# Binding an exposed strand of a universal stress protein

The binder covers a largely hydrophobic surface on a universal stress protein from Empedobacter brevis: an exposed β-strand with helices on either side. This 78-residue minibinder pairs its first strand with the target's strand, lays its first two helices on one flank and rests its third on the other. All structures and binding effects described here are computed predictions, not laboratory measurements.

Target sequence: MKLTILLPTDFSYNSLVTMKYAQGLAKYLNADIHILHAYKAFVTAFQNKMVNEADAYRAKYEAETEMVKFLDNLTKQEKTIVTTSIIEGNLVDVIQHYESINSINLIVMGTHG

Starting binder sequence: MSLAEEAKEAIKKGEFSPEFLAELPKELAKELGGFKPKKPSKKMERLVERLMKKLPKSTVIIVVPPEGGIWIVARNPR

The two are predicted to dock like this:
Amino acid sequence: MKLTILLPTDFSYNSLVTMKYAQGLAKYLNADIHILHAYKAFVTAFQNKMVNEADAYRAKYEAETEMVKFLDNLTKQEKTIVTTSIIEGNLVDVIQHYESINSINLIVMGTHG
Amino acid sequence: MSLAEEAKEAIKKGEFSPEFLAELPKELAKELGGFKPKKPSKKMERLVERLMKKLPKSTVIIVVPPEGGIWIVARNPR
């Protein structure tokens, strides 16, 4: 069974440094990397439904676009060990839920801005 | 068995010796270049603490600050 490194990212400036470390660690451990991004949409009960839906769509679109840009920094060979998830929620809950389903024992994360 | 295979098995089992935890940062620095032990900001410490409360005790968290260095957090062996 192959070990998976969970890499939570906010696509900040240090995300590439963190990814470089995760890639080195993955080679060292013969592991895969799962890149996880938690995002939040501004949604409140006090805004109309149309405004809330537009904000949710924008947040998701921005997260997806940032993930694509992040992956573009990797070669095709580097991508062979990489999978991704983009999940709405606060970071801690998103990581906990992912771990409960996927049995993650190793998390590599950078500092946030 | 190499140190890498021992590390992989230890992480999968959630079983770490204090000696192994002391050696892991040095071995990774040799493989990755420039990553030495470093303690993260208080903001990151609090985030890691919240994660450790919700995750299995066997979970290893490695924090990589932008200026280099690493911080390894493991709760096993206690």
């Amino acid at each position: 069974m192959k070990l998976t490194i969970l890499l939570p990212t906010d696509f900040s400036y240090n995300s590439l440094v963190t990814m470089k470390y995760a890639q080195g660690l993955a080679k060292y451990l013969n592991a895969d990397i799962h890149i996880l991004h938690a995002y939040k949409a501004f949604v409140t009960a006090f805004q109309n439904k149309m405004v809330n839906e537009a904000d949710a769509y924008r947040a998701k679109y921005e997260a997806e676009t940032e993930m694509v840009k992040f992956l573009d920094n990797l070669t095709k060979q580097e991508k062979t060990i990489v999978t991704t998830s983009i999940i709405e929620g606060n970071l801690v809950d998103v990581i906990q839920h992912y771990e409960s389903i996927n049995s993650i024992n190793l998390i590599v994360m950078g500092t946030h801005g | 068995m190499s140190l890498a295979e021992e590390a992989k098995e230890a992480i999968k089992k959630g079983e770490f010796s204090p000696e192994f935890l002391a050696e892991l940062p040095k071995e990774l620095a040799k493989e990755l270049g420039g990553f030495k032990p470093k303690k993260p900001s208080k903001k990151m410490e609090r985030l890691v603490e919240r994660l450790m409360k919700k995750l299995p005790k066997s979970t290893v968290i490695i924090v990589v600050p932008p200026e280099g260095g690493i911080w390894i957090v493991a709760r096993n062996p206690r």

Each mutant is built on the best design so far, called the reference, and compared with it. Target residues are always labelled as such; all others belong to the binder.

## The third helix and the loop after it

L47→R + S58→V is predicted to strengthen binding greatly. In the loop, S58 only grazes target N105, whereas valine rests against target I104 and I107 and makes a backbone hydrogen bond to target E99. Neighbouring K57 also engages that glutamate. In the third helix, arginine gives up leucine's packing against target L91 and M109. Covering two hydrophobic isoleucines with valine is a plausible source of the gain, though neither mutation is tested alone. Both are carried forward.

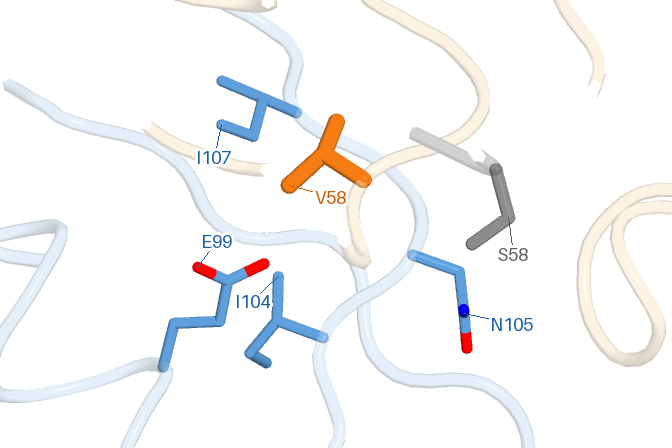
S58→V near target E99, I104, N105 and I107, with the old binder overlaid on the new pose, the old side chain gray, the new one orange and target residues blue. Only one of the repeated predictions is pictured each time, with dashes for its possible hydrogen bonds; the text goes by what most predictions agree on, which may be fewer bonds.

L32→F + K57→G comes out far behind in the prediction and is dropped. In the second helix, phenylalanine meets target Y21, G24 and L25, just as leucine does. Glycine, however, loses K57's packing against target E99 and its backbone hydrogen bonds to target E99 and N105. A more flexible loop may be responsible, although the bulkier ring could contribute.

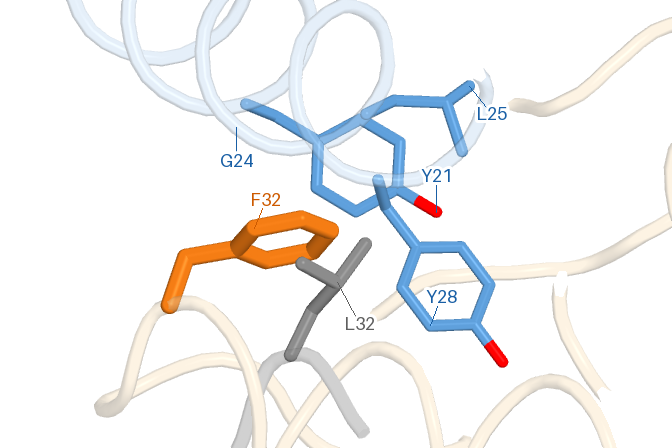
L32→F beside target Y21, G24, L25 and Y28.

## The paired strand and its surroundings

T59→S + V63→T is predicted to weaken binding greatly, so the reference stands. Serine keeps the backbone pairing with target N105 but loses a second hydrogen bond to that residue's backbone. V63 only brushes target M109 and T111, while threonine settles against the latter, and V64 and P66 gain contacts nearby. These modest changes do not readily explain so large a loss.

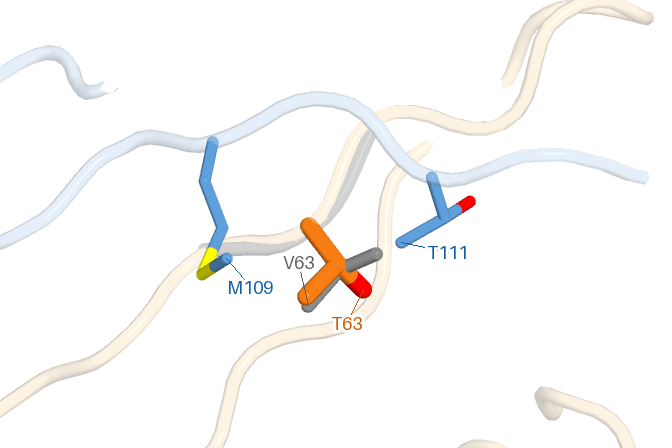
V63→T beside target M109 and T111.

V64→F + P66→A also falls far behind in the prediction. V64 nestles among target V17, T18 and Y21, with backbone hydrogen bonds to target N14 and M109. Phenylalanine loses all of this and touches only target T111, while alanine loses proline's contact with target N14. The ring is probably too large for valine's niche, dislodging this end of the strand. Neither mutation is kept.

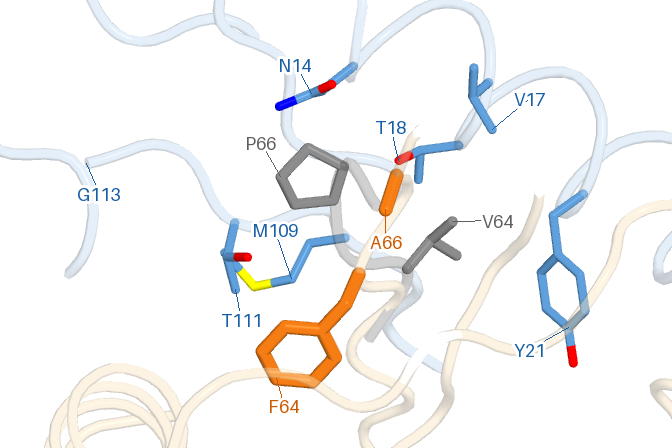
V64→F + P66→A among target N14, V17, T18, Y21, M109 and T111.

With I11→L + P66→T, predicted binding weakens sharply, and the pair is discarded. In the first helix, I11 touches target L3, N105 and L106; leucine keeps the first but trades the others for target L29. Threonine loses proline's hold on target N14, and the whole binder shifts. Side-chain shape may matter at either site, but the shift makes the effects hard to separate.

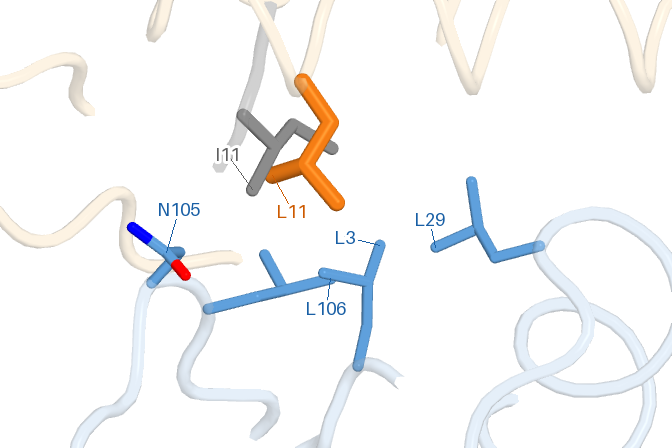
I11→L near target L3, L29, N105 and L106.

T59→S + V60→L comes out ahead in the prediction and becomes the reference. Here serine retains both hydrogen bonds to target N105. Leucine, like valine, pairs through its backbone with target N105 and I107 and lies against target L106. Elsewhere, F35 loses touch with target V17. The larger leucine may fill its hydrophobic space better, but the contacts show no clear cause. Since serine is tolerated here, V63→T becomes the likelier source of the earlier loss with T59→S.

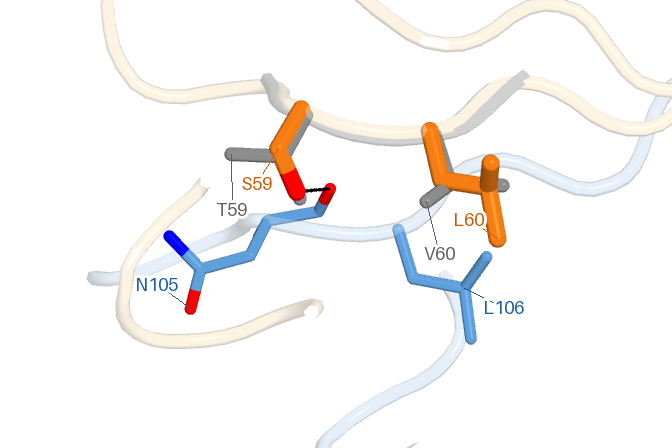
T59→S + V60→L beside target N105 and L106.

## The flanking helices and the loop into the strand

L32→F + R50→E is predicted to weaken binding and is set aside. Phenylalanine again keeps leucine's partners, and neither residue at position 50 makes a lasting target contact. K57 loses a hydrogen bond to the backbone of target E99. Both mutants carrying F32 fall behind, which suggests that a rigid ring suits the helix surface around target G24 less well than leucine, without proving it.

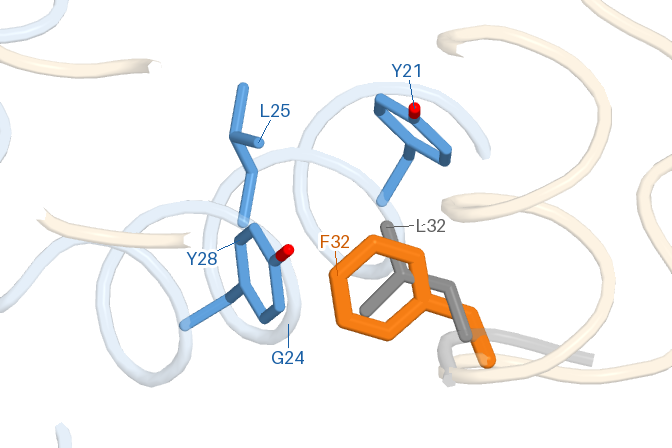
L32→F against target Y21, G24, L25 and Y28.

L3→N + L28→R comes out behind in the prediction, leaving the reference unchanged. Binder L3 only skims target Y28, so asparagine has little contact to lose. L28 sits against target L25 and Y28, whereas arginine moves to target Y21. Placing a charge on this hydrophobic patch is a plausible cost, and the distant loop also loses hydrogen bonds to target E99.

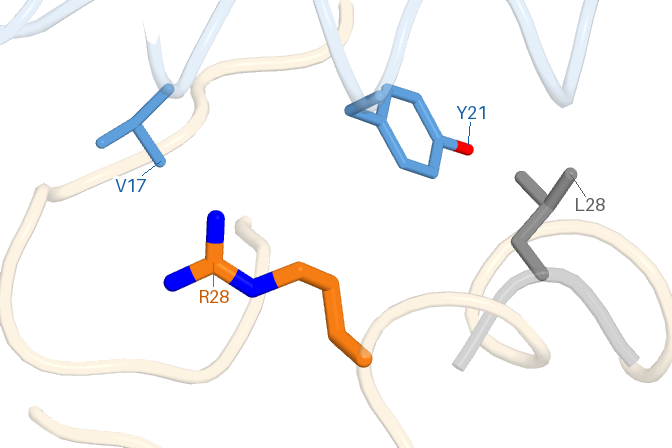
L28→R near target V17 and Y21, with the old binder overlaid on the new pose.

For A4→L + K54→R, the prediction is much weaker binding, and neither is retained. Leucine adds target L29 to alanine's contact with target Y28. Arginine keeps lysine's backbone hydrogen bond to target Q96 and adds another bond to it, packing against target V92 and a salt bridge with target D93. Meanwhile, V58 loses target I104 and V64 loses target V17. Those hydrophobic contacts may be worth more than the additions, though the cause is uncertain.

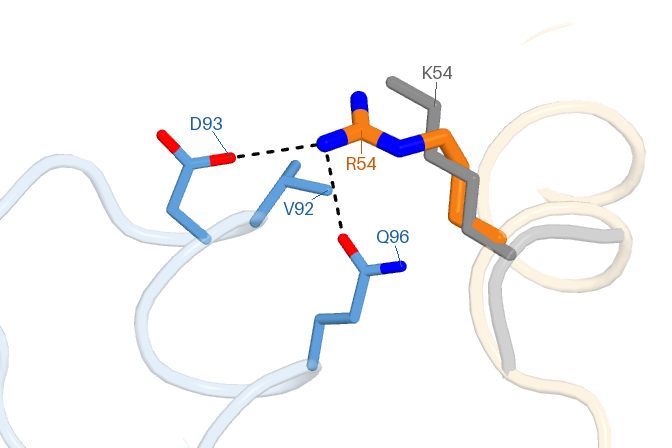
K54→R beside target V92, D93 and Q96.

K57→G + V63→T is predicted to weaken binding and is not kept. This time glycine preserves the backbone hydrogen bonds to target E99 and N105, but lysine's packing and additional bond to target E99 disappear. Threonine again leans on target T111, while V64 loses target V17. Both mutations have appeared in other losing pairs, so either could contribute.

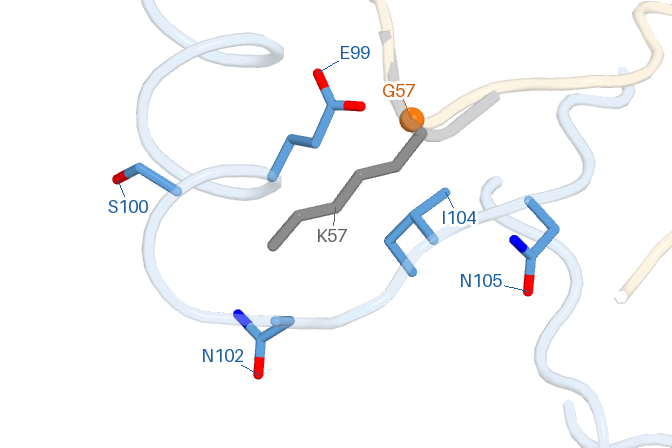
K57→G near target E99, S100, N102, I104 and N105.

R50→E + L55→T comes out about level in the prediction, and the reference stays. Threonine keeps leucine's contacts with target I95, Q96 and E99. Glutamate reaches target V92, which R50 does not, and K54 forms a salt bridge with target D93. These gains may offset the loss of V58's hydrogen bond to target E99 and V64's contact with target V17. Position 55, whose partners are partly polar, seems to accept a smaller, polar residue.

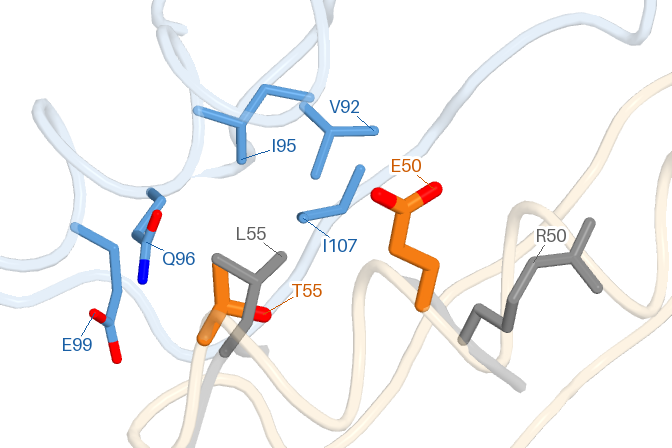
R50→E + L55→T near target V92, I95, Q96 and E99.

## The strand's side chains and the packing around them

I62→M + V63→I is predicted to weaken binding greatly and is rejected. Methionine preserves the backbone pairing with target I107 and M109, but exchanges isoleucine's partners, target Y21 and L106, for target L25 and V108. I63 presses on target M109 and T111, which valine scarcely reaches. F35 also loses target Y21, so poorer coverage of that tyrosine may outweigh the new contacts.

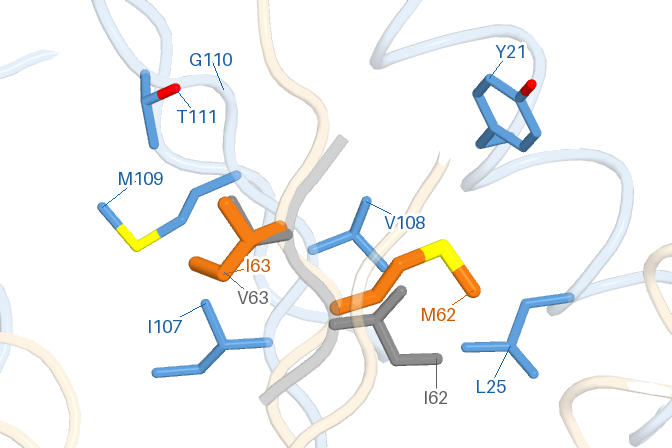
I62→M + V63→I among target Y21, L25, V108, M109 and T111.

F35→L + L51→K lands far behind the reference in the prediction and goes no further. Leucine at 35 still touches target Y21. L51 covers target V92 and M109, whereas lysine hardly reaches the methionine, and L55 and V58 lose contacts too. A charged group in this hydrophobic site is the likeliest problem, though losing the aromatic ring may add to it.

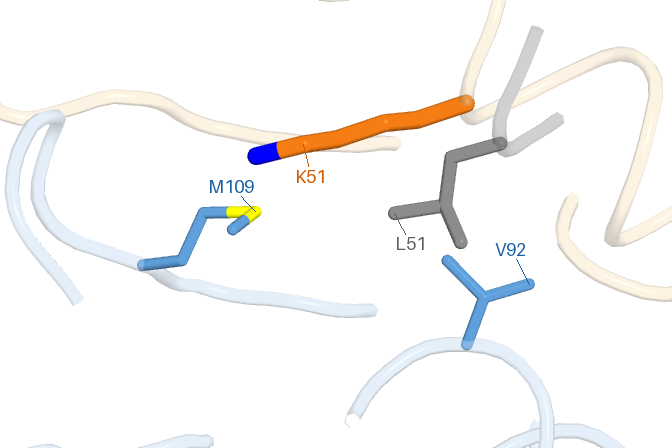
L51→K beside target V92 and M109.

I11→V + L60→V greatly weakens predicted binding, so the reference holds. Both valines keep the partners of the residues they replace, including target L106, while V58 loses packing against target I104 and N105. Trimming two side chains around the same target leucine may leave a looser fit, but their separate shares are unknown.

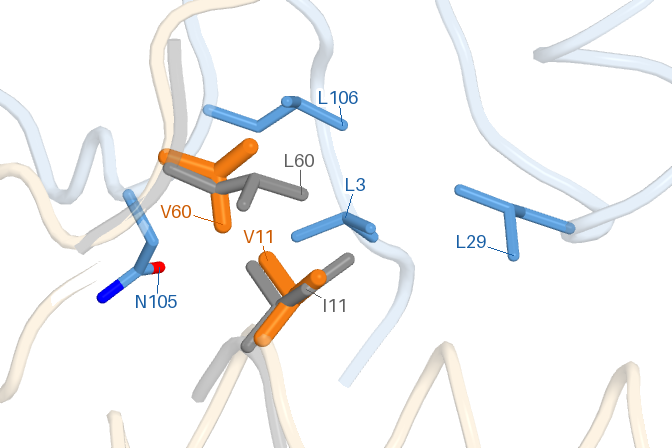
I11→V + L60→V near target L3, L29, N105 and L106.

F35→S + I62→M comes out behind in the prediction and is dropped. Small, polar serine retains little of phenylalanine's contact with target Y21. Methionine keeps that tyrosine this time, but again trades target L106 for target L25 and V108. Both M62 mutants thus lose packing on target L106 and most or all of position 35's contact, and either loss could matter.

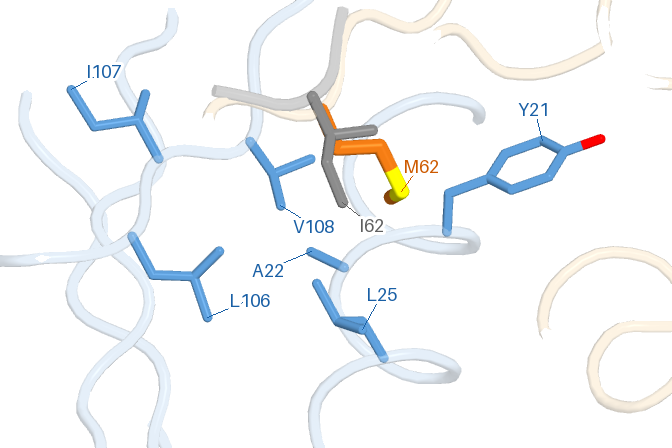
I62→M among target Y21, L25, L106 and V108.

M44→N + V64→Y is predicted to weaken binding by a large margin and is not adopted. In the third helix, asparagine loses methionine's contact with target T111. Tyrosine behaves like the earlier phenylalanine at 64: it leaves target V17, T18 and Y21, loses the backbone bonds to target N14 and M109, and rests on target T111. The repeated pattern suggests that this niche is too small for an aromatic ring.

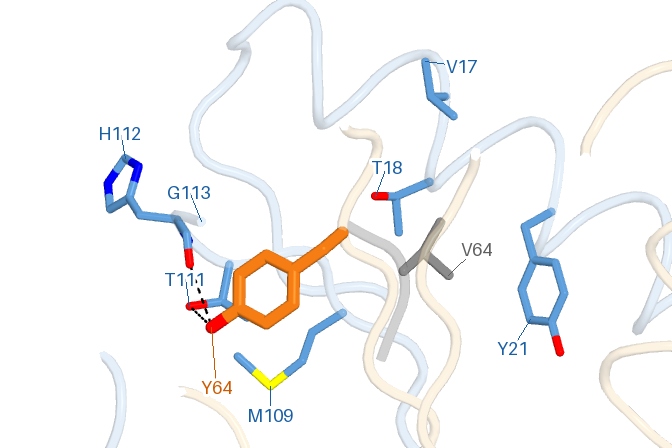
V64→Y near target V17, T18, Y21, M109 and T111.

## The whole interface

The best design carries L47→R + S58→V + T59→S + V60→L. It comes out far ahead of the start in the prediction, and its interface is modelled with confidence.

Final binder sequence: MSLAEEAKEAIKKGEFSPEFLAELPKELAKELGGFKPKKPSKKMERRVERLMKKLPKVSLIIVVPPEGGIWIVARNPR

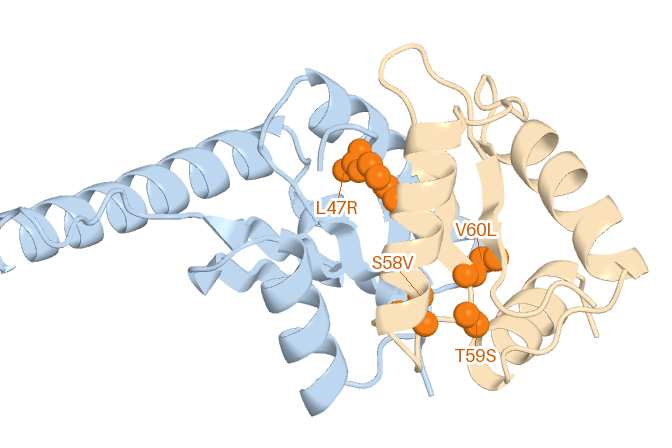
The final complex, with the target pale blue, the binder pale orange and side chains that differ from the start as orange spheres.

The predictions favor a binder whose backbone, from position 59 to 64, pairs with target N105, I107 and M109, supported by hydrophobic side chains of fitting size. Because the mutations come in pairs, individual preferences are inferences. They point to valine at 58 against target I104 and I107, leucine at 60 and isoleucines at 11 and 62 around target L106, and a compact valine at 64 beside target V17, T18 and Y21, followed by proline at 66.

On the flanks, the predictions favor leucines at 28 and 32 against target L25, phenylalanine at 35 on target Y21, leucine at 51 over target V92 and M109, and lysine at 57 alongside target E99. Positions 50 and 55 appear more forgiving. The changes to avoid are aromatic rings at 32 or 64, positive charges at 28 or 51, glycine at 57, methionine at 62, and threonine or isoleucine in place of V63. Extra contacts at the edges do not reliably improve predicted binding, especially when packing along the strand and its entry loop is lost.